The starting design was a 79-residue helical minibinder, modelled with its first helix lying across a bacterial target, a transcription regulator TrmB N-terminal domain-containing protein.

Target sequence: MKLEEALKEIGLNEKEAKIYLAVLEIGRGTVQSISQKAETKRPNTYVVLEDLRKKGLVSLINESEKVTYTAESPKKILEAQQKKEKIMKENLPELLAIFNTQKEKPKVRFYESEDRLVDLYDDIFKSKKVDIFGSINSISASILDKIWWSLEKVRKNKIEVREVLQADKESIDYAKKYSSENHKIKIAPESVIFPSDNILYENKLVIFSYKDIPMAVVIESDDVATTYKSMFEIMWGNLE

Starting binder sequence: GDDDDDDDFAIIAAAEIYAALVVLAIIADKKGLITPSVLQKISQTFDSLSKGNVSKAFSVLLKLLRLLKKIADDDDDDN

Predicted structure:
Amino acid sequence: MKLEEALKEIGLNEKEAKIYLAVLEIGRGTVQSISQKAETKRPNTYVVLEDLRKKGLVSLINESEKVTYTAESPKKILEAQQKKEKIMKENLPELLAIFNTQKEKPKVRFYESEDRLVDLYDDIFKSKKVDIFGSINSISASILDKIWWSLEKVRKNKIEVREVLQADKESIDYAKKYSSENHKIKIAPESVIFPSDNILYENKLVIFSYKDIPMAVVIESDDVATTYKSMFEIMWGNLE
Amino acid sequence: GDDDDDDDFAIIAAAEIYAALVVLAIIADKKGLITPSVLQKISQTFDSLSKGNVSKAFSVLLKLLRLLKKIADDDDDDN
């Protein structure tokens, strides 16, 4: 990572990063000498130097009618980040307490992008029990290829999986191929259509949609998961 | 935020309507209650959910439930 890019990652804008580096390289300079080094216009350089001074990254030196700027040590940038970290660590228990007060309220999260959806499948198949209803047809071909190894986890780790699948060719072929003692698959009646995949694990319900833009919704709630589990048990018990 | 909470409840309601619809369809099929009218209401409920119209999906689901009850009651009367 280039130094300018590193400074931008930690909160400086492009001009601030360029001008701070220019002051570091010169050591000490007037607005004119800094603007020449940074290749910026003098009025912009002055404004940015004042912004950097307010941030504590440059200091103004007024010696006998001559105004120059010097950079504060780069260690001060590190110290500011360490101070921010300390503040967060000291307040984290109270922030977590507030967060945990909302534990009984449902949490709804949206996941977009193929990589995030693949990561979500990986998380699902870290658990010991997974209940699914959906259709193999609905899964995007590119995502299906990337989650193939999740099927190996079910077999190798003896994850208990129950699936209720749509009565289509792809889902029936899948059921024949992957059914096992720990991976039980039932086919729903032809009157039932599953336009999305629904996965229940732990206290979470995940709904995948592949129709337009692949996305997932994760609902984390003990109450919602219990309700959905009860409905899944009715589905399961009424199929052969 | 305030709007986020309402959106979250709508999403949860949609998910529960969807699962309830699947349960009803499976039970209706097992009891031999699937007619073209029942299939149409199942399709309408899915269509409403896919368009994000949770209120309409719930309304159609209730109509589906009433239709299934009527079909089941008519079969009992004929027996």

Every structure and every effect on binding described here came from computation, not from experiment.

Early in helix 1, the binder's Asp8, Ile11 and Ile12 rested on target strands around Val108. Binder Ala15 made a backbone hydrogen bond to target Tyr228, and binder Tyr18 reached the target loop around Pro195. Further along, the binder's Ala19, Val22, Val23, Ile26 and Ile27 covered a nonpolar patch that included target Met231, Ile234 and Met235. Binder Lys30 hydrogen-bonded to target Asn238, while the binder's Asp29, Ile34, Leu39 and Phe46 lined the target loop from Pro189 to Pro195. This design was the first baseline.

The mutation Ala15Asn was expected to hurt binding badly. The binder's alanine had sat close against target Tyr228, and the variant could not be placed with confidence. The larger, polar side chain may have been hard to accommodate with the surrounding binder residues as they were.

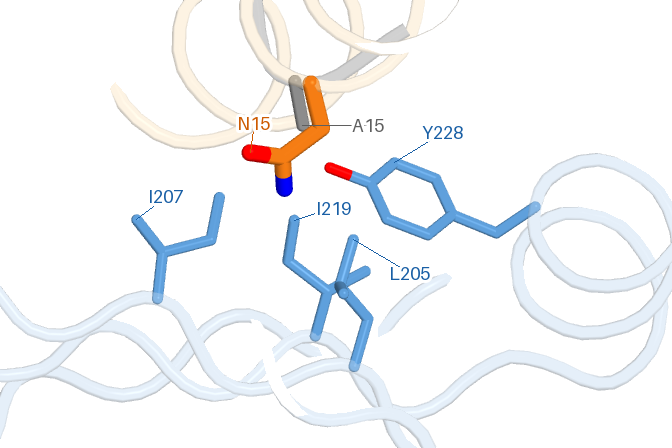
Ala15Asn laid onto the baseline pose near target Ile207 and Tyr228, with the old side chain gray, the new one orange and target residues blue. Throughout, dashed lines are the polar contacts of just the one model drawn; the text goes by what most predictions agree on, which may be fewer bonds.

A design combining Glu16Ser, Ile26Met and Ile34Leu greatly underperformed the baseline in silico. Binder Glu16 had only grazed the target helix around Tyr228, Ile26 had lain against target Met235 and Leu239, and Ile34, in a binder loop, had touched target Ser191. No reliable pose emerged, and the loss could not be assigned to any one mutation.

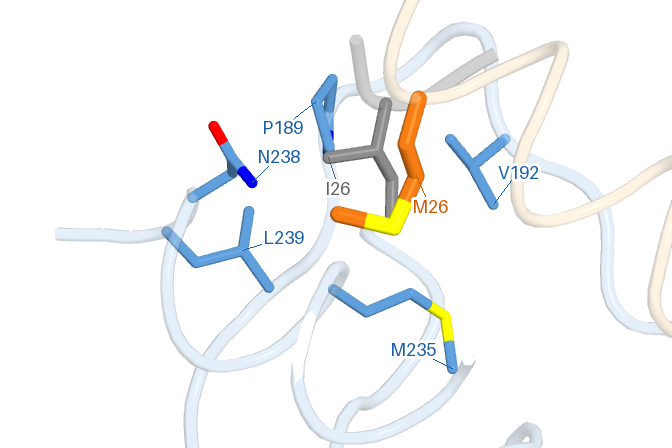
Ile26Met among target Pro189, Met235, Asn238 and Leu239.

Tyr18Asn underperformed in silico. The binder's tyrosine had packed against target Phe133, Pro195 and Asn198 and hydrogen-bonded to the backbone of Ser196. The variant's position was uncertain, but the shorter asparagine probably gave up ring contacts that nothing else in this design replaced.

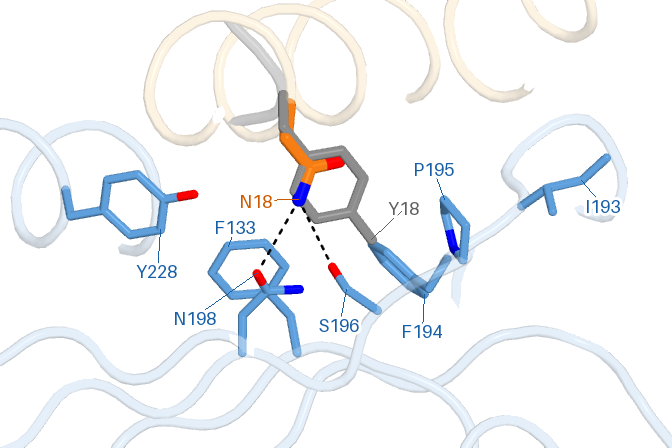
Tyr18Asn beside target Phe133, Pro195, Ser196 and Asn198.

Together, Tyr18Glu, Ala19Ile and Asp29Tyr were expected to hurt binding severely. They replaced the ring beside target Pro195 with a charge, added bulk against target Tyr228 and Met231, and put an aromatic group by target Pro189. Any of these could have contributed, and there was no dependable model of the complex to inspect.

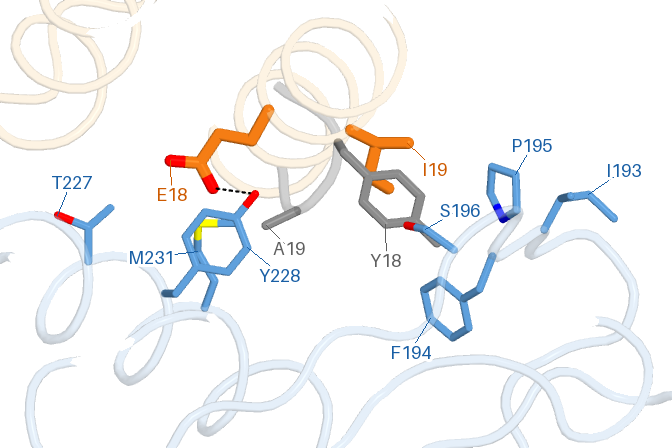
Tyr18Glu and Ala19Ile with target Pro195, Ser196, Tyr228 and Met231.

With Ile11Phe, the design underperformed in silico. Binder Ile11 had rested on Val108 and Phe110 of a target strand. Phenylalanine kept the position nonpolar, so its shape may have fitted poorly in this setting, although the predicted placement was too uncertain to show it.

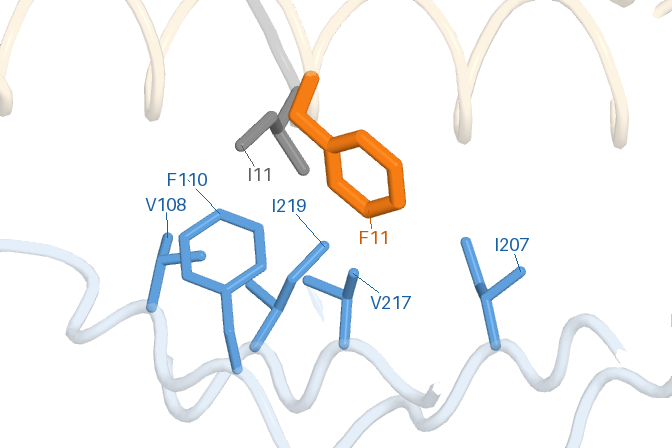
Ile11Phe near target Val108, Phe110, Ile207 and Val217.

Val22Ser underperformed by a wide margin in silico. The binder's valine, midway along helix 1, had nestled against target Phe194 and Met235. The variant found no clear pose; serine presumably covered less of these greasy side chains and left a hydroxyl without a good partner.

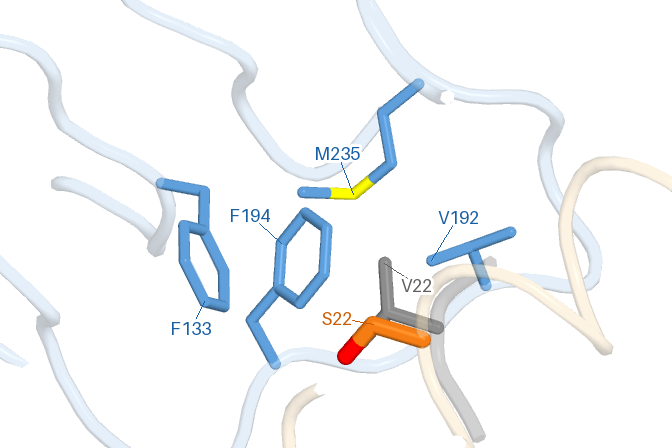
Val22Ser facing target Phe133, Val192, Phe194 and Met235.

The mutation Asp29Trp was expected to hurt binding greatly. Binder Asp29, near the end of helix 1, had touched target Pro189. A bulky indole might suit this edge of the interface less than a short, charged group, but no trustworthy new contacts were available to support that idea.

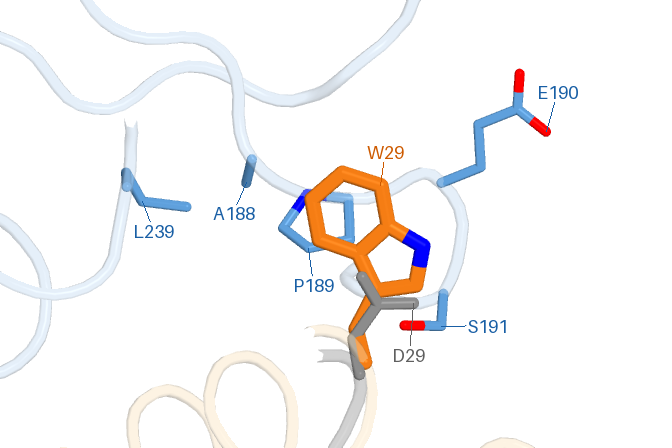
Asp29Trp laid onto the baseline pose beside target Pro189, Glu190 and Ser191.

The Ala15Ile design underperformed the baseline in silico and had no well-defined pose. Like asparagine, isoleucine added bulk where the binder helix approached target Tyr228. That polar and nonpolar replacements both lost ground suggested limited room in the starting arrangement.

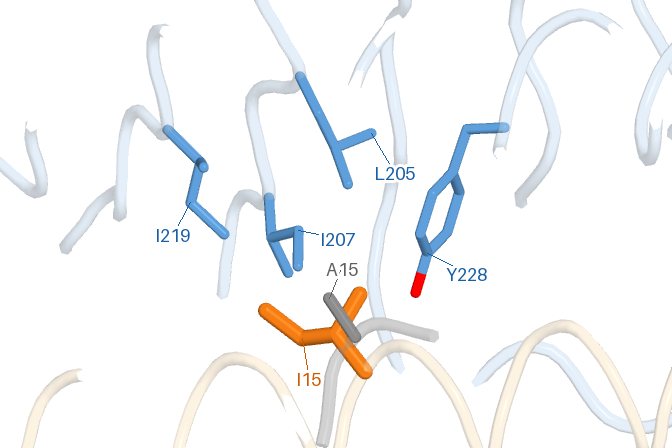
Ala15Ile among target Leu205, Ile207, Ile219 and Tyr228.

Asp29Met underperformed heavily in silico. A flexible, nonpolar side chain might have seemed a natural partner for target Pro189, yet the binder could no longer be placed reliably. Taken with the tryptophan result, this hinted that aspartate's charge or small size mattered, though its contact with the proline did not explain why.

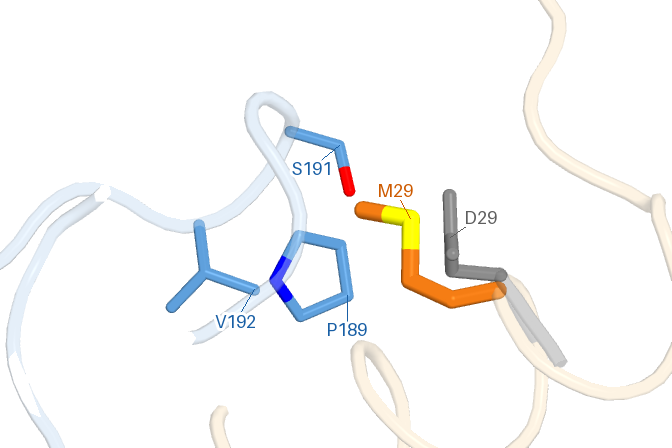
Asp29Met laid onto the baseline pose near target Pro189, Ser191 and Val192.

Ile26Ser was expected to hurt binding substantially. The binder's isoleucine had covered target Met235 and Leu239, where the target helix gave way to a loop. The new arrangement was unresolved, but a small, polar serine probably could not supply the same hydrophobic packing.

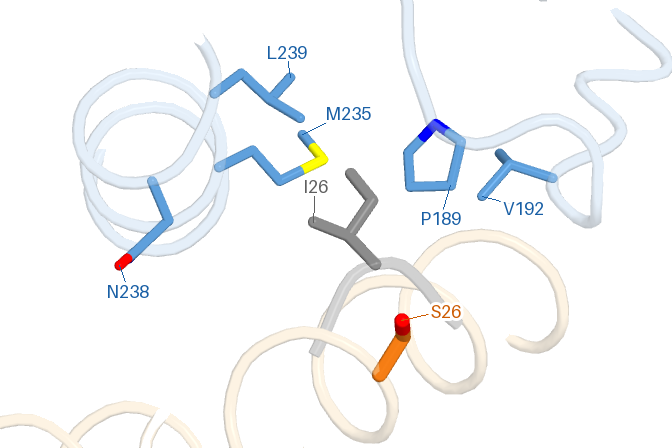
Ile26Ser with target Pro189, Val192, Met235 and Leu239.

In silico, Val22Met also greatly underperformed the baseline, leaving the pose in doubt. Methionine preserved the nonpolar character facing target Phe194 and Met235 but was longer than valine. Since serine had fared badly too, the site appeared to select for compact shape as well as hydrophobicity.

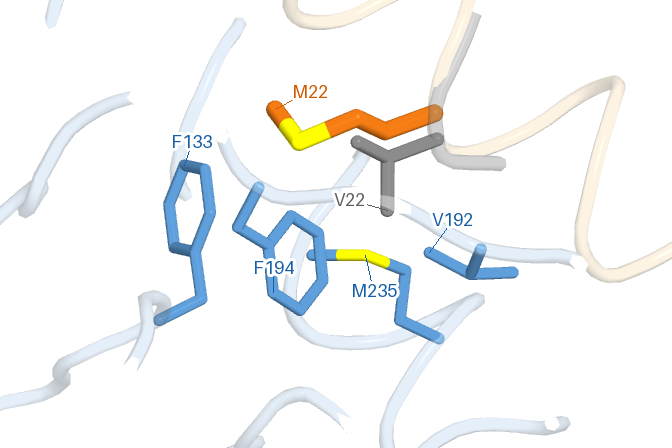
Val22Met beside target Phe133, Val192, Phe194 and Met235.

The Ala19Arg mutation was expected to hurt binding sharply. Binder Ala19 had tucked its methyl group against target Tyr228 and Met231. No convincing complex was predicted, plausibly because a long, charged side chain had neither room nor a countercharge there.

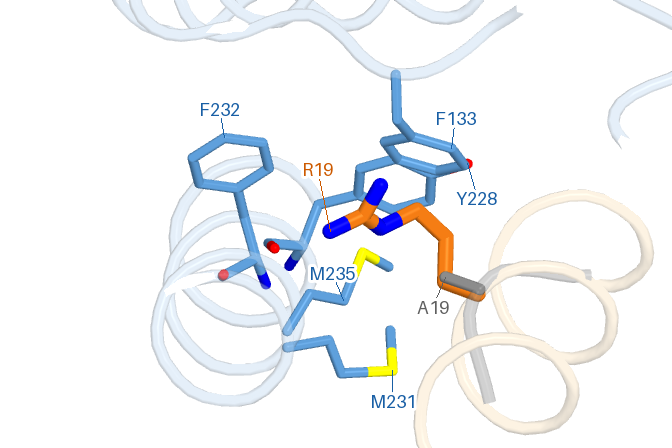
Ala19Arg laid onto the baseline pose among target Phe133, Tyr228, Met231 and Phe232.

Phe46Tyr, in binder helix 2, outperformed the baseline in silico. Phenylalanine had leaned on target Pro195. Tyrosine kept that contact, packed against target Ile193 as well, and hydrogen-bonded to the Ile193 backbone. Loops often leave backbone groups free to pair, and the added hydroxyl apparently used one without sacrificing the ring's packing. This design became the baseline.

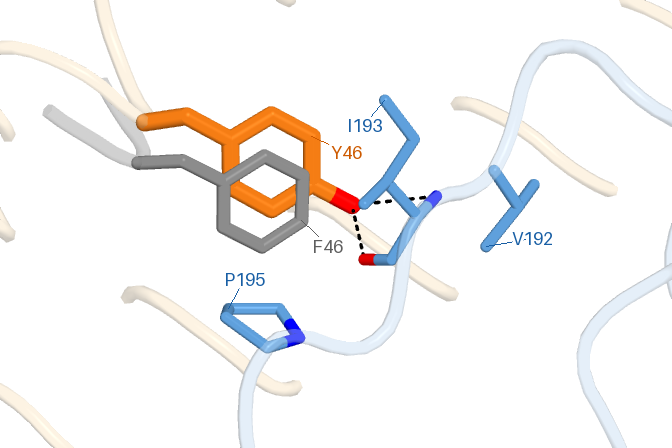
Phe46Tyr next to target Val192, Ile193 and Pro195.

Added to that baseline, Glu16Phe was expected to help binding. The binder's glutamate had merely brushed target Val224, Thr227, Tyr228 and Met231, whereas phenylalanine settled against Val224, Thr227 and Tyr228. An aromatic ring likely suited this largely nonpolar helix face better than a carboxylate. Phe16 was carried forward with Tyr46.

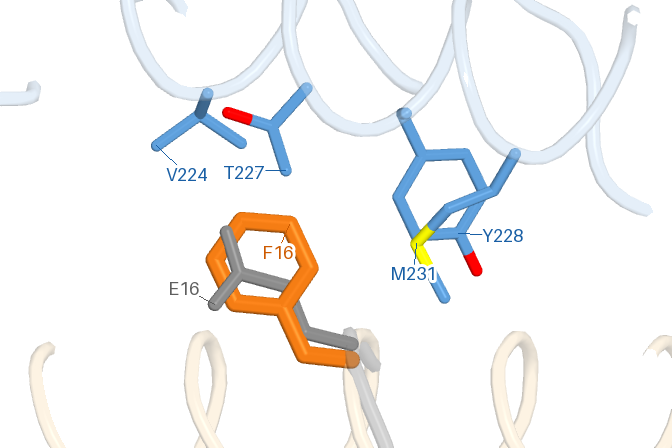
Glu16Phe against target Val224, Thr227, Tyr228 and Met231.

The next design combined Ile11Phe, Ala15Asn and Tyr18Asn, and it outperformed the baseline in silico. Where binder Ile11 had touched target Phe110, Phe11 lay on the strand residues Ile207, Ser209 and Val217. In place of alanine's backbone bond to target Tyr228, binder Asn15 hydrogen-bonded to target Ser196, Asn198 and Tyr228 and packed against Ile207. Binder Asn18 kept only the tyrosine's contact with target Pro195.

Nearby contacts shifted too. Binder Asp8 moved from target Val108 to Phe110, and binder Phe16 gained a backbone hydrogen bond to target Tyr228 and contact with Met231. Binder Asp5 lost a salt bridge to target Lys105, and binder Ile12 left target Pro106.

Each of these mutations had underperformed alone in the starting design. One possible explanation was that shrinking residue 18 let Asn15 reach polar partners the tyrosine had occupied. However, Phe16 and Tyr46 were now present as well, so the gain could not be traced to a particular mutation or pair. All three joined the baseline.

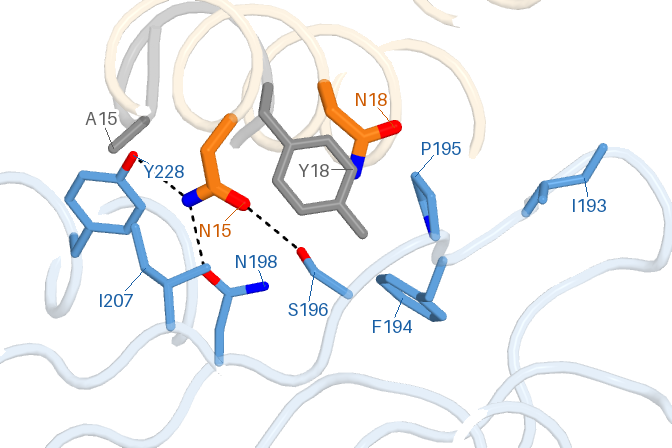
Tyr18Asn and Ala15Asn with target Pro195, Ser196, Asn198, Ile207 and Tyr228.

A design carrying Ile12His, Asp29Phe and Ser50Gly underperformed drastically in silico. Binder Ile12 had packed against target Val217 and Ile219, and Asp29 against target Pro189, while Ser50 in binder helix 2 had no lasting target contact. Added polarity on the strands, loss of the aspartate or a helix-loosening glycine could each have been responsible, and no credible pose was obtained.

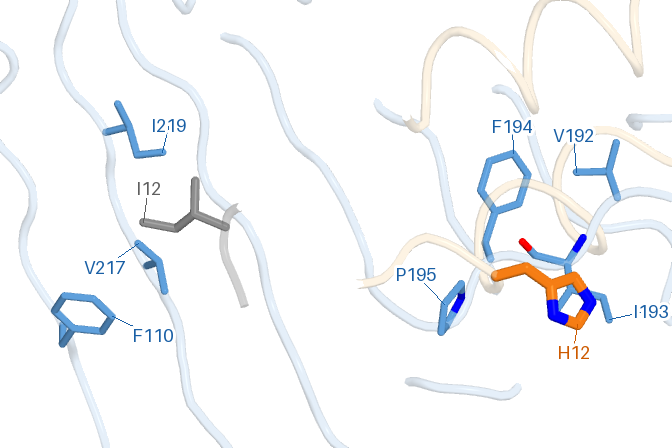
Ile12His laid onto the baseline pose, with target Phe110, Val217 and Ile219.

Phe11Gln was expected to hurt binding. The binder's ring had covered target Ile207, Ser209 and Val217, but glutamine only skimmed target Met215, and binder Ala19 lost its contact with target Phe133. This single mutation suggested that nonpolar packing at position 11 mattered in the rearranged interface, and the baseline kept Phe11.

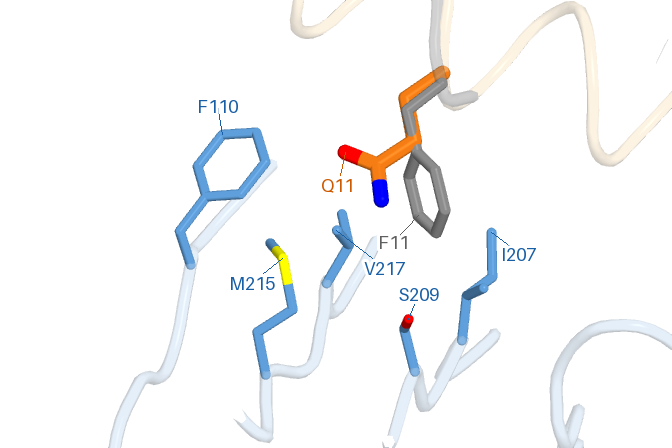
Phe11Gln near target Ile207, Ser209, Met215 and Val217.

Asp75Lys performed about the same as the baseline in silico. Neither side chain at this position in binder helix 3 made a persistent target contact, which probably explained why reversing the charge mattered so little. Binder Tyr46 picked up a contact with target Val192 to no evident benefit, and the mutation was not kept.

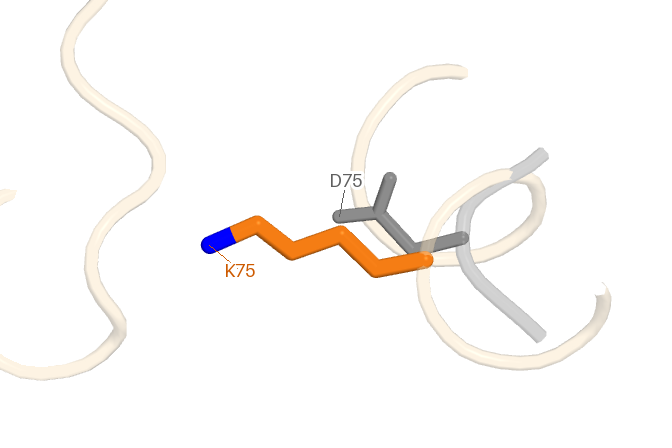
Asp75Lys, with no target residue close enough to be drawn.

The best design overall carried Ile11Phe, Ala15Asn, Glu16Phe, Tyr18Asn and Phe46Tyr. It far outperformed the starting design in silico, and its interface was predicted with confidence.

Final binder sequence: GDDDDDDDFAFIAANFINAALVVLAIIADKKGLITPSVLQKISQTYDSLSKGNVSKAFSVLLKLLRLLKKIADDDDDDN

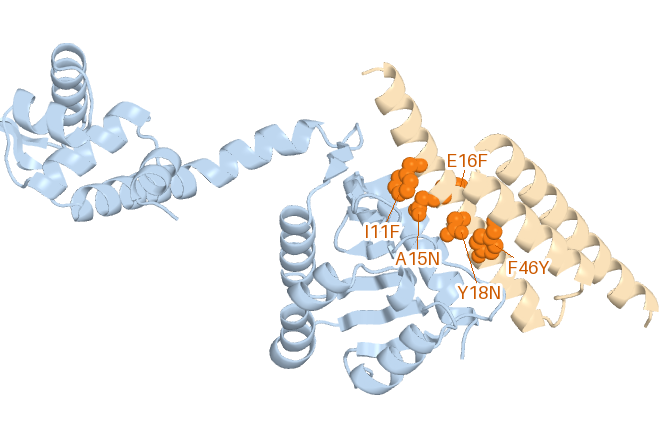
The whole final complex, with the target pale blue, the binder pale orange and the side chains that differ from the start as orange spheres.

Against this target, the predictions favored a mostly nonpolar helix face with a few well-placed hydrogen bonds. Binder Phe11 and Ile12 covered the target strands around Val217, and an aromatic ring at binder position 16 lay on target Tyr228 and Met231. The patch around target Met231 and Met235 appeared to prefer a small residue at binder position 19, a compact hydrophobe at 22 and a larger one at 26. The favored polar contacts ran from binder Tyr46 to the backbone of target Ile193, and from binder Asn15 to target Ser196, Asn198 and Tyr228. Asn15 was favored only in the company of Phe11 and Asn18, with Phe16 and Tyr46 already in place. The predictions argued against arginine at binder position 19, serine at 22 or 26, methionine at 22, large nonpolar replacements for Asp29, and introducing Phe11, Asn15 or Asn18 singly into the starting design.